# Mutational analysis of a minibinder against spectinomycin 9-O-adenylyltransferase

The target was bacterial spectinomycin 9-O-adenylyltransferase.

Target sequence: MAIVLAQARKNSISLFGPDSSSILVSVPLTDIRRAIKDSLPELIEGIKGDERNVILTLARMWQTVTTGEITSKDVAAEWAIPLLPKEHVTLLDIARKGYRGECDDKWEGLYSKVKALVKYMKNSIETSLN

Starting binder sequence: MLLIEVDARKLSPEEQAEARRYALISALFHLVMFVDDDPDPRLAAKREPEIVIVTITTPEGTTVYIFTKDKDGNITLDIYPFN

A model of the two together, with the target as the first chain:
């Protein structure tokens, strides 16, 4: 790959705006919803050892499929917390605080609670995609 | 690094355009939604560049699209048309 690329003609396009998330604003919502659907299984499969990131990305996907907006991980978590059953709020809030540097989130011994939160958010995302 | 490979050699021109369109959208989606864009300076200092490579093959040849998101969040697209 690298040798072939060195021999090819190259055209470069900067896609940078002041906020890289704004690039997706011009993308039709149907394509974004399709991309969420296609990405969801692999995201969840990779959760072990990456719990904060997966939980927060699920919150981003949930907000985006529900409202059409794309926000940061902490804003998406704040949006999702009022929508959660009480038993799931604490873990999402821990992930949010860990993202903001407000705590050292540790996930050992929490596997069943993490799994239940993930299942709830996955089902909520899938319901909104239908 | 993510690799998206599209073999479009047996697709109609309309289907080739749609497959290319969605593959490029998928690359951007990955860089925006999955790649860490953390505003916390401590986490931002750990951020590494992310790359998505999309290859699209038609009867005319293969085009390679390389999306790069650098540590500051800038996204660039480099296009290598091989025919």
């Amino acid at each position: 790959m690298a040798i072939v690329l060195a021999q090819a003609r190259k055209n470069s396009i900067s896609l940078f705006g002041p906020d890289s998330s704004s690039i997706l604003v011009s993308v039709p919502l149907t394509d974004i919803r399709r991309a969420i659907k296609d990405s969801l299984p692999e995201l969840i499969e990779g959760i072990k050892g990456d719990e904060r990131n997966v939980i927060l990305t699920l919150a981003r996907m949930w907000q985006t499929v529900t409202t059409g907006e794309i926000t940061s991980k902490d804003v998406a978590a704040e949006w999702a917390i009022p929508l959660l059953p009480k038993e799931h709020v604490t873990l999402l809030d821990i992930a949010r605080k860990g993202y903001r540097g407000e705590c050292d989130d540790k996930w050992e011994g929490l596997y069943s609670k993490v799994k239940a939160l993930v299942k709830y958010m996955k089902n909520s995302i899938e319901t909104s995609l239908n | 690094m993510l690799l998206i490979e599209v073999d479009a050699r047996k697709l109609s021109p309309e289907e080739q355009a749609e497959a290319r369109r969605y593959a490029l959208i998928s690359a951007l989606f990955h860089l925006v939604m999955f790649v860490d864009d953390d505003p916390d300076p401590r986490l931002a200092a750990k951020r590494e560049p992310e790359i998505v490579i999309v290859t699209i093959t038609t009867p005319e040849g293969t085009t390679v699209y390389i999306f790069t998101k650098d540590k500051d969040g800038n996204i660039t697209l480099d296009i290598y048309p091989f025919n």

Every structure and outcome below reflects a computational prediction of the interface, not a laboratory measurement.

## Round 1: F82->I

The mutation F82->I was predicted to leave binding about the same, so the starting design remained the template, the best design so far. F82, in the binder's terminal loop, had rested against target A8, whereas isoleucine found no stable partner. That contact appeared dispensable.

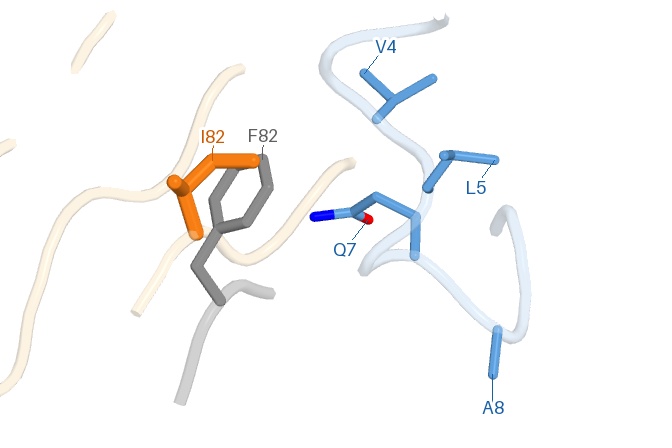
F82->I, with the old side chain in gray, the new one in orange, and target V4, L5, Q7 and A8 in blue. The close-ups each come from a single predicted structure, whose polar contacts are dashed; the text counts only contacts that most of the models share.

## Round 2: M33->S

The predicted effect of M33->S was strongly negative, and the mutation was dropped. In binder helix 1, M33 had packed against target R60 and M61 and made a backbone hydrogen bond to R60. Serine made only a backbone bond to target T57. New contacts from binder F34 and D37 did not compensate, suggesting that methionine's long, nonpolar side chain mattered.

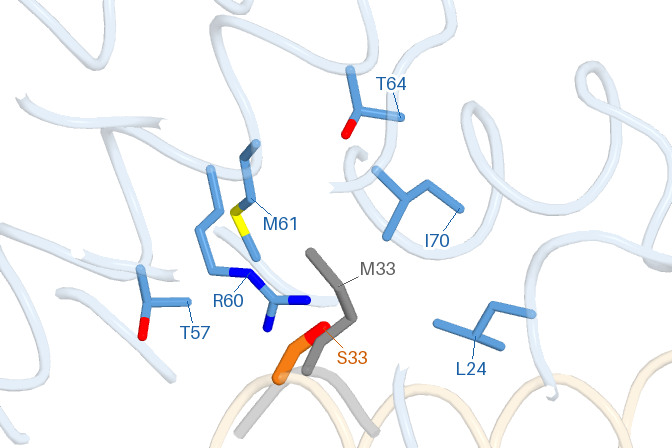
M33->S among target L24, T57, R60 and M61.

## Round 3: T55->S

T55->S had a neutral predicted effect and was not kept. Neither residue at this position in binder strand 2 touched the target consistently, which probably explained why removing a methyl group mattered little.

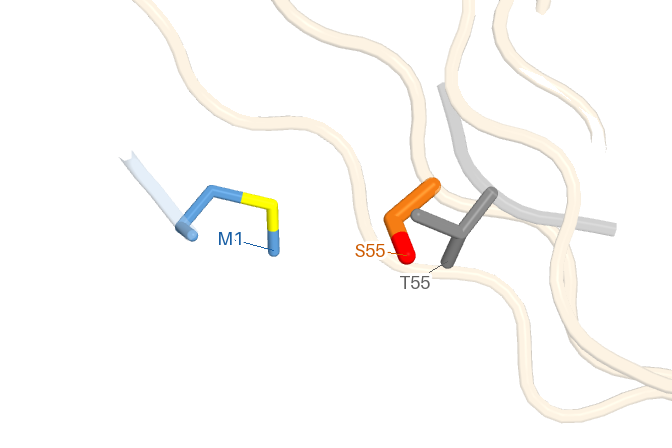
T55->S, shown with target M1.

## Round 4: D36->E

Predicted binding hardly changed with D36->E, and the template stood. Binder loop residue D36 had formed a salt bridge with target K73. The longer glutamate kept the charge but only grazed target N53, K73 and Y99, so the bridge seemed to contribute little.

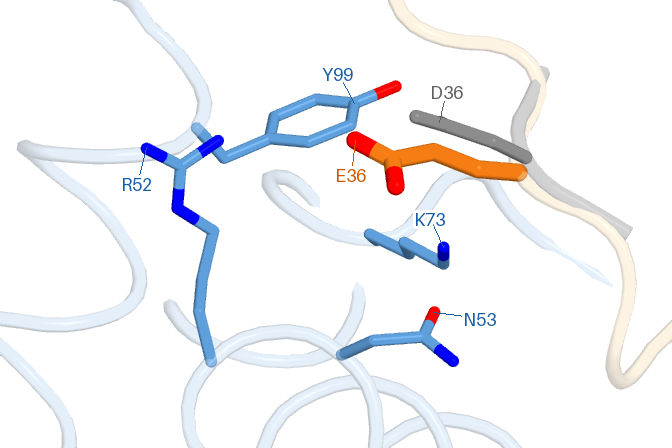
D36->E near target R52, N53, K73 and Y99.

## Round 5: Y80->F

Y80->F made no appreciable difference to the prediction and was set aside. In binder strand 4, tyrosine had lain against target L5, A8 and K10. Phenylalanine, which lacks the hydroxyl, kept the nonpolar contacts with L5 and A8 and gave up K10 at no evident cost.

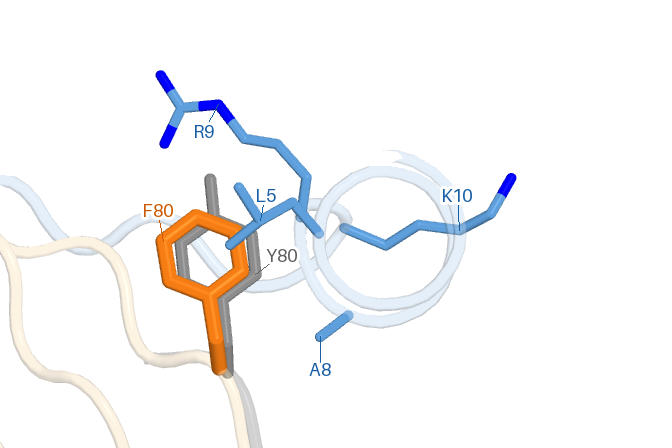
Y80->F beside target L5, A8, R9 and K10.

## Round 6: D38->S

D38->S was predicted to strengthen binding and entered the template. The aspartate, in the loop after binder helix 1, had scarcely reached target Y99. Serine packed against that residue and hydrogen-bonded to its backbone, plausibly because a small, neutral hydroxyl could approach more easily than a carboxylate. Nearby, binder F34 gained a backbone hydrogen bond to target N53 and contact with target T57, while binder M33 exchanged target M61 for L24.

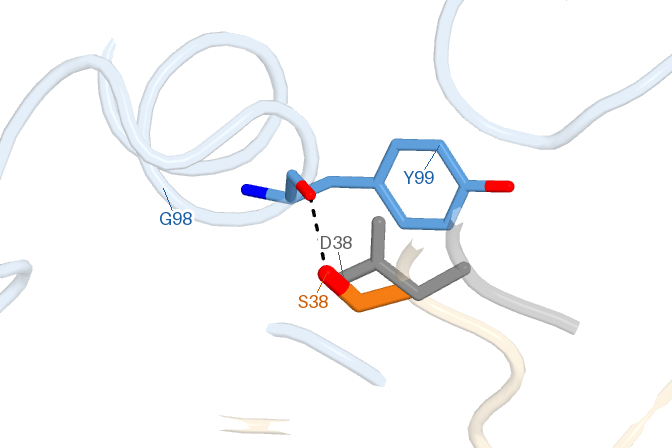
Binder D38->S next to target G98 and Y99.

## Round 7: M33->G

M33->G was predicted to weaken binding greatly and was rejected. Methionine had packed against target L24 and R60, with a backbone hydrogen bond to target T57. The variant could not be placed reliably on the target, so its contacts were unknown. As with serine, lost packing was a likely cause, and glycine may also have destabilized the helix.

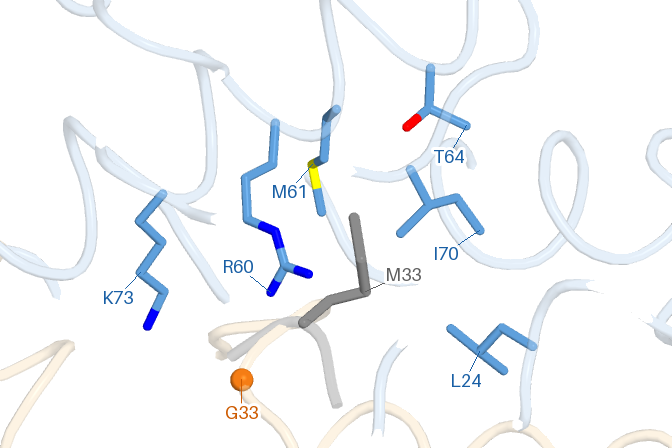
M33->G superimposed on the template's pose, with target L24, R60, M61 and T64.

## Round 8: L2->K, S26->R and R42->K

Together, L2->K, S26->R and R42->K had a positive predicted effect, and all three were carried forward. In binder strand 1, K2 formed a salt bridge with target E42, which leucine had only brushed. In helix 1, where S26 had lacked a stable partner, R26 packed against target A35 and D38, formed a salt bridge with that aspartate and hydrogen-bonded to target S39. In helix 2, K42 lost the bridge that arginine had made with target D104.

Placing positive charges opposite acidic target D38 and E42 offered a reasonable explanation, although no mutation was tested alone.

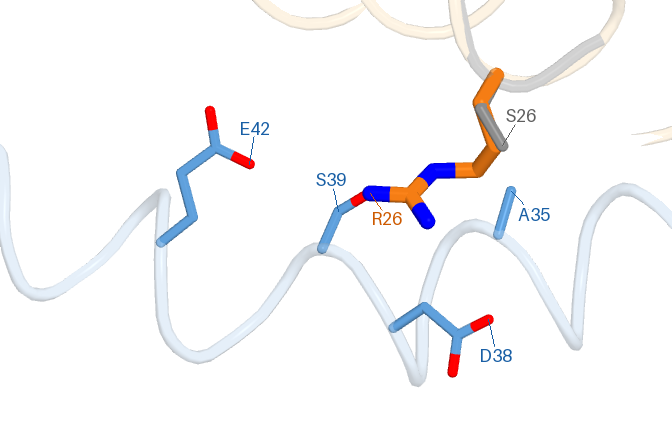
S26->R with target A35, D38, S39 and E42.

## Round 9: Y22->H

With Y22->H, the predicted effect was strongly negative, so tyrosine stayed. From binder helix 1, Y22 had packed against target R34 and hydrogen-bonded to target D38 and to the backbone of R34 and A35. Histidine retained packing and hydrogen bonding with R34 alone, presumably because its shorter side chain could not reach as far as the tyrosine hydroxyl. Binder R26 gained a salt bridge with target E42 but lost its bond to target S39.

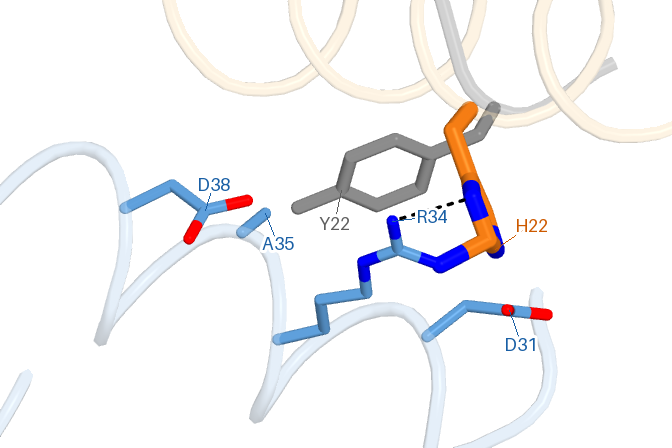
Y22->H alongside target D31, R34, A35 and D38.

## Round 10: L43->F, D78->L and Y80->R

The combination of L43->F, D78->L and Y80->R was predicted to be neutral and was not adopted. In binder helix 2, F43 leaned on target R52 as leucine had. In strand 4, L78 replaced a salt bridge to target K10 and a hydrogen bond to target S12 with packing along N11, S12 and I13. Binder R80 left target L5, A8 and K10 for N11. Either the lost contacts were minor or the new ones offset them.

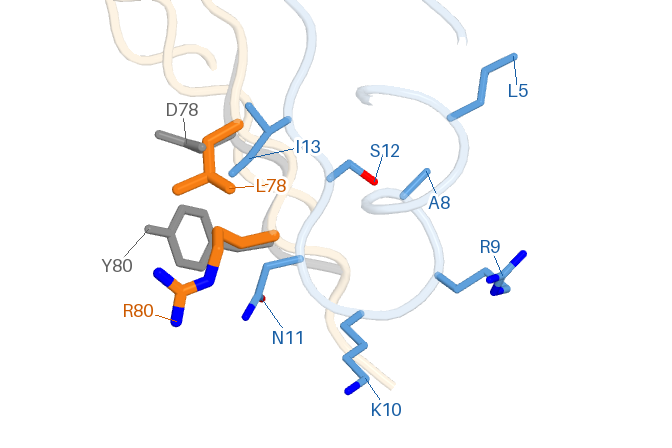
D78->L and Y80->R with target L5 and A8 through I13.

## Round 11: T76->V

T76->V left predicted binding essentially unchanged, and the template was retained. Threonine in binder strand 4 had packed against target S14, which the similarly sized but nonpolar valine barely met. Binder Y80 also lost its hydrogen bond to target K10, and neither contact appeared important.

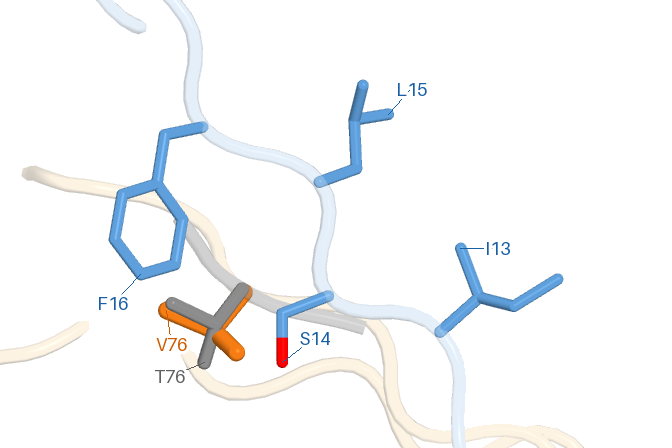
T76->V near target I13, S14, L15 and F16.

## Round 12: S38->L, L77->Y and Y80->G

Introducing S38->L, L77->Y and Y80->G was predicted to weaken binding, and the set was discarded. Binder L38 still touched target Y99 but had no hydroxyl to bond to its backbone. In strand 4, L77 had paired with the backbone of target I13 and packed against target L15, whereas Y77 held no stable contact. Binder G80 lost the tyrosine's contacts with target L5, A8 and K10. The binder also shifted on the target, and the decline could not be assigned to any one mutation.

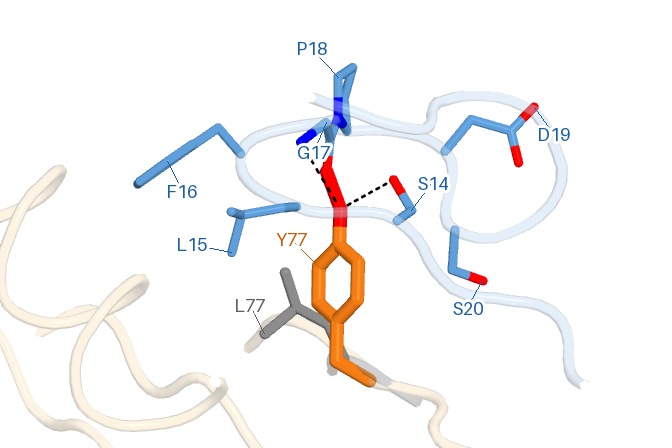
L77->Y beside target S14 through S20.

## Round 13: Y22->L

Y22->L was predicted to weaken binding sharply and was not carried forward. Leucine preserved packing against target R34 but could not reproduce tyrosine's hydrogen bonds to target R34, A35 and D38. Binder R26 also lost contact with target A35. Nonpolar bulk alone seemed insufficient here.

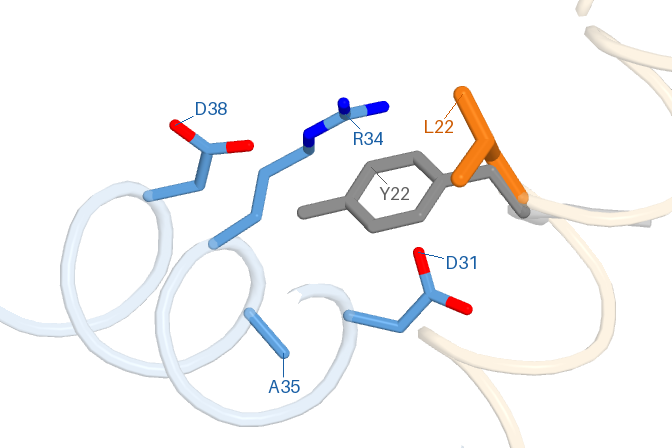
Y22->L with target D31, R34, A35 and D38.

## Round 14: D78->E

The predicted effect of D78->E was negligible, and aspartate was kept. Glutamate rested against target S12 but lost the hydrogen bond to it, along with the salt bridge and packing at target K10. As in round 10, these polar contacts appeared optional.

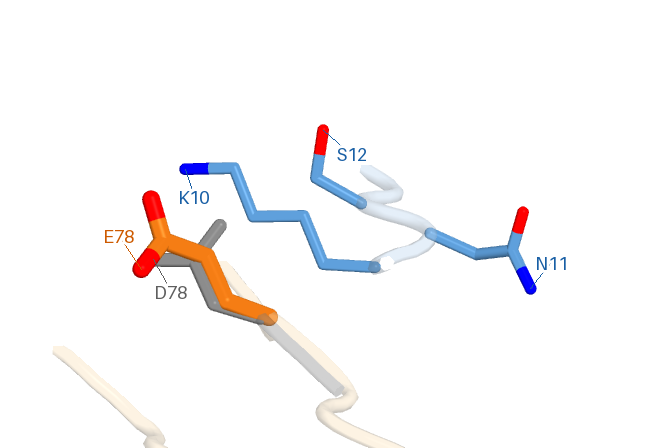
D78->E next to target K10, N11 and S12.

## Round 15: D36->G, K42->H and Y80->F

D36->G, K42->H and Y80->F had a negative predicted effect in combination, leaving the template unchanged. Binder position 36 made only glancing contacts before and after, and H42 lost a marginal contact with target D104. Binder F80 kept target L5 and A8 while exchanging K10 for V4. Elsewhere, binder D37, D40 and L43 lost interactions with target Y99, G101 and R52, respectively.

Because Y80->F had been neutral on an earlier template, a disturbance of the loop and helix 2 was the likelier cause, though this was not isolated.

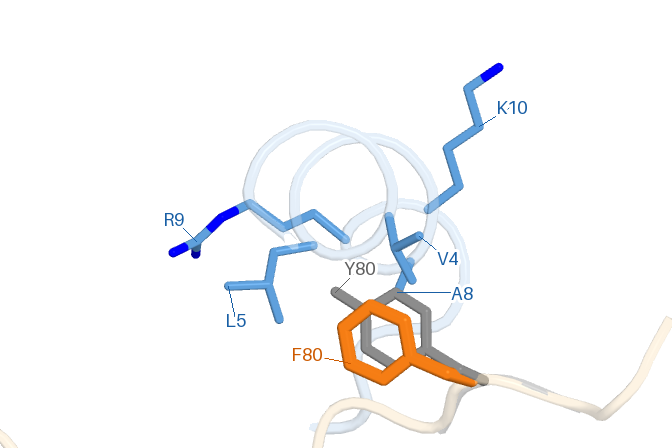
Y80->F among target V4, L5, A8, R9 and K10.

## Round 16: T76->W

No clear change in predicted binding followed T76->W, so it was left out. Tryptophan maintained contact with target S14 and also reached target R9, but binder Y80 lost its interactions with target L5 and K10. The position accommodated a large ring without apparent net benefit.

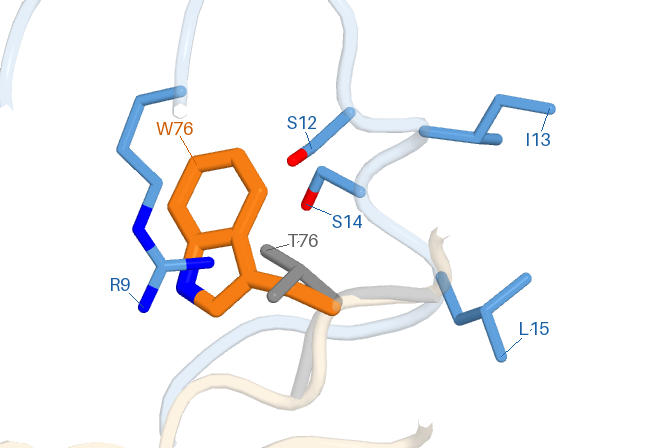
T76->W with target R9 and S12 through L15.

## Round 17: Y22->D

Y22->D had a large negative predicted effect and was rejected. Aspartate formed a salt bridge with target R34, but it lost tyrosine's packing and hydrogen bonds and sat near the like charge of target D31. Binder E18 also lost its own bridge to R34. Repulsion may have added to the penalty, but what all the replacements at this position shared was the loss of hydrogen bonds to target A35 and D38.

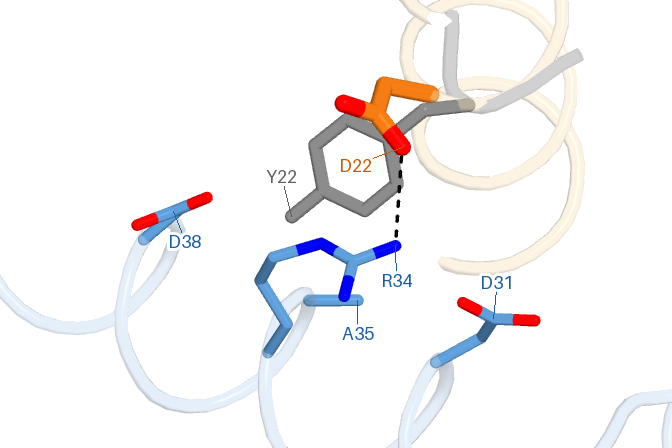
Y22->D near target D31, R34, A35 and D38.

## Round 18: I79->Y

For I79->Y, the predicted effect was neutral, and isoleucine remained. Both residues linked binder strand 4 to target N11 through a hydrogen bond between backbones, an interaction that generally depends little on the side chain.

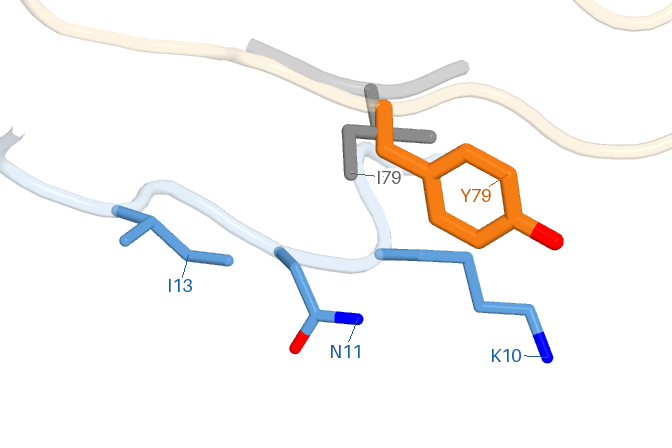
I79->Y alongside target K10, N11 and I13.

## Round 19: F34->I

F34->I was predicted to strengthen binding and joined the template. At the end of binder helix 1, isoleucine kept phenylalanine's packing against target T57 and M61 and its backbone hydrogen bonds to target N53 and K73, but no longer touched target S39 or L43. Binder D36, D37 and Y80 gained packing against target N53, Y99 and R9, respectively, while binder R26 and Y80 lost hydrogen bonds to target S39 and K10. The smaller side chain may have let the adjacent loop settle, although the contacts did not clearly explain the gain.

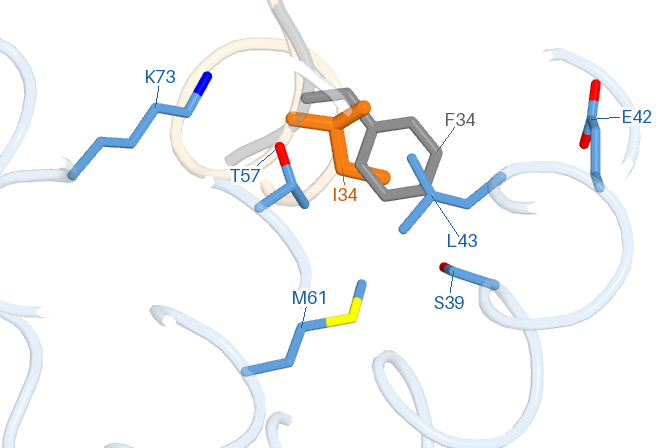
F34->I among target S39, L43, T57, M61 and K73.

## Final design and target preferences

The best design came from round 19 and carried L2->K, S26->R, F34->I, D38->S and R42->K. Their combined predicted effect relative to the start was strongly positive, and the interface was modelled with confidence.

Final binder sequence: MKLIEVDARKLSPEEQAEARRYALIRALFHLVMIVDDSPDPKLAAKREPEIVIVTITTPEGTTVYIFTKDKDGNITLDIYPFN

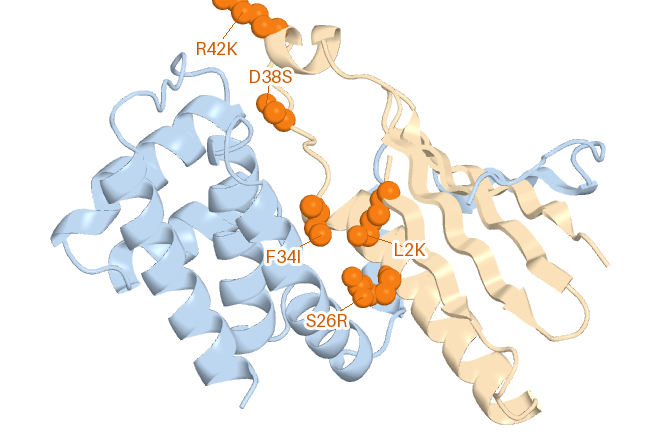
The final complex, with the target in pale blue, the binder in pale orange, and side chains that differ from the start as orange spheres.

The predictions favored a binder anchored by helix 1. Position 22 called for tyrosine, which combined packing on target R34 with hydrogen bonds extending to target A35 and D38. Position 33 favored the long, nonpolar methionine against target L24 and R60, and position 34 did better with isoleucine than phenylalanine against target T57 and M61. Binder I25, L28, F29 and V32 supplied further nonpolar packing but were never varied.

Around this helix, the predictions favored a small hydrogen-bonding residue at binder position 38, facing target Y99. Positive side chains at positions 2 and 26, opposite target E42 and D38, were favored as part of a combined change. Binder strand 4 paired with the target backbone from N11 to F16 and tolerated varied side chains at positions 76, 78, 79 and 80.

The clearest changes to avoid were shorter replacements for binder Y22 and truncation of M33. With less certainty, the predictions also disfavored combinations that disturbed the strand pairing at binder L77 or the loop facing target Y99.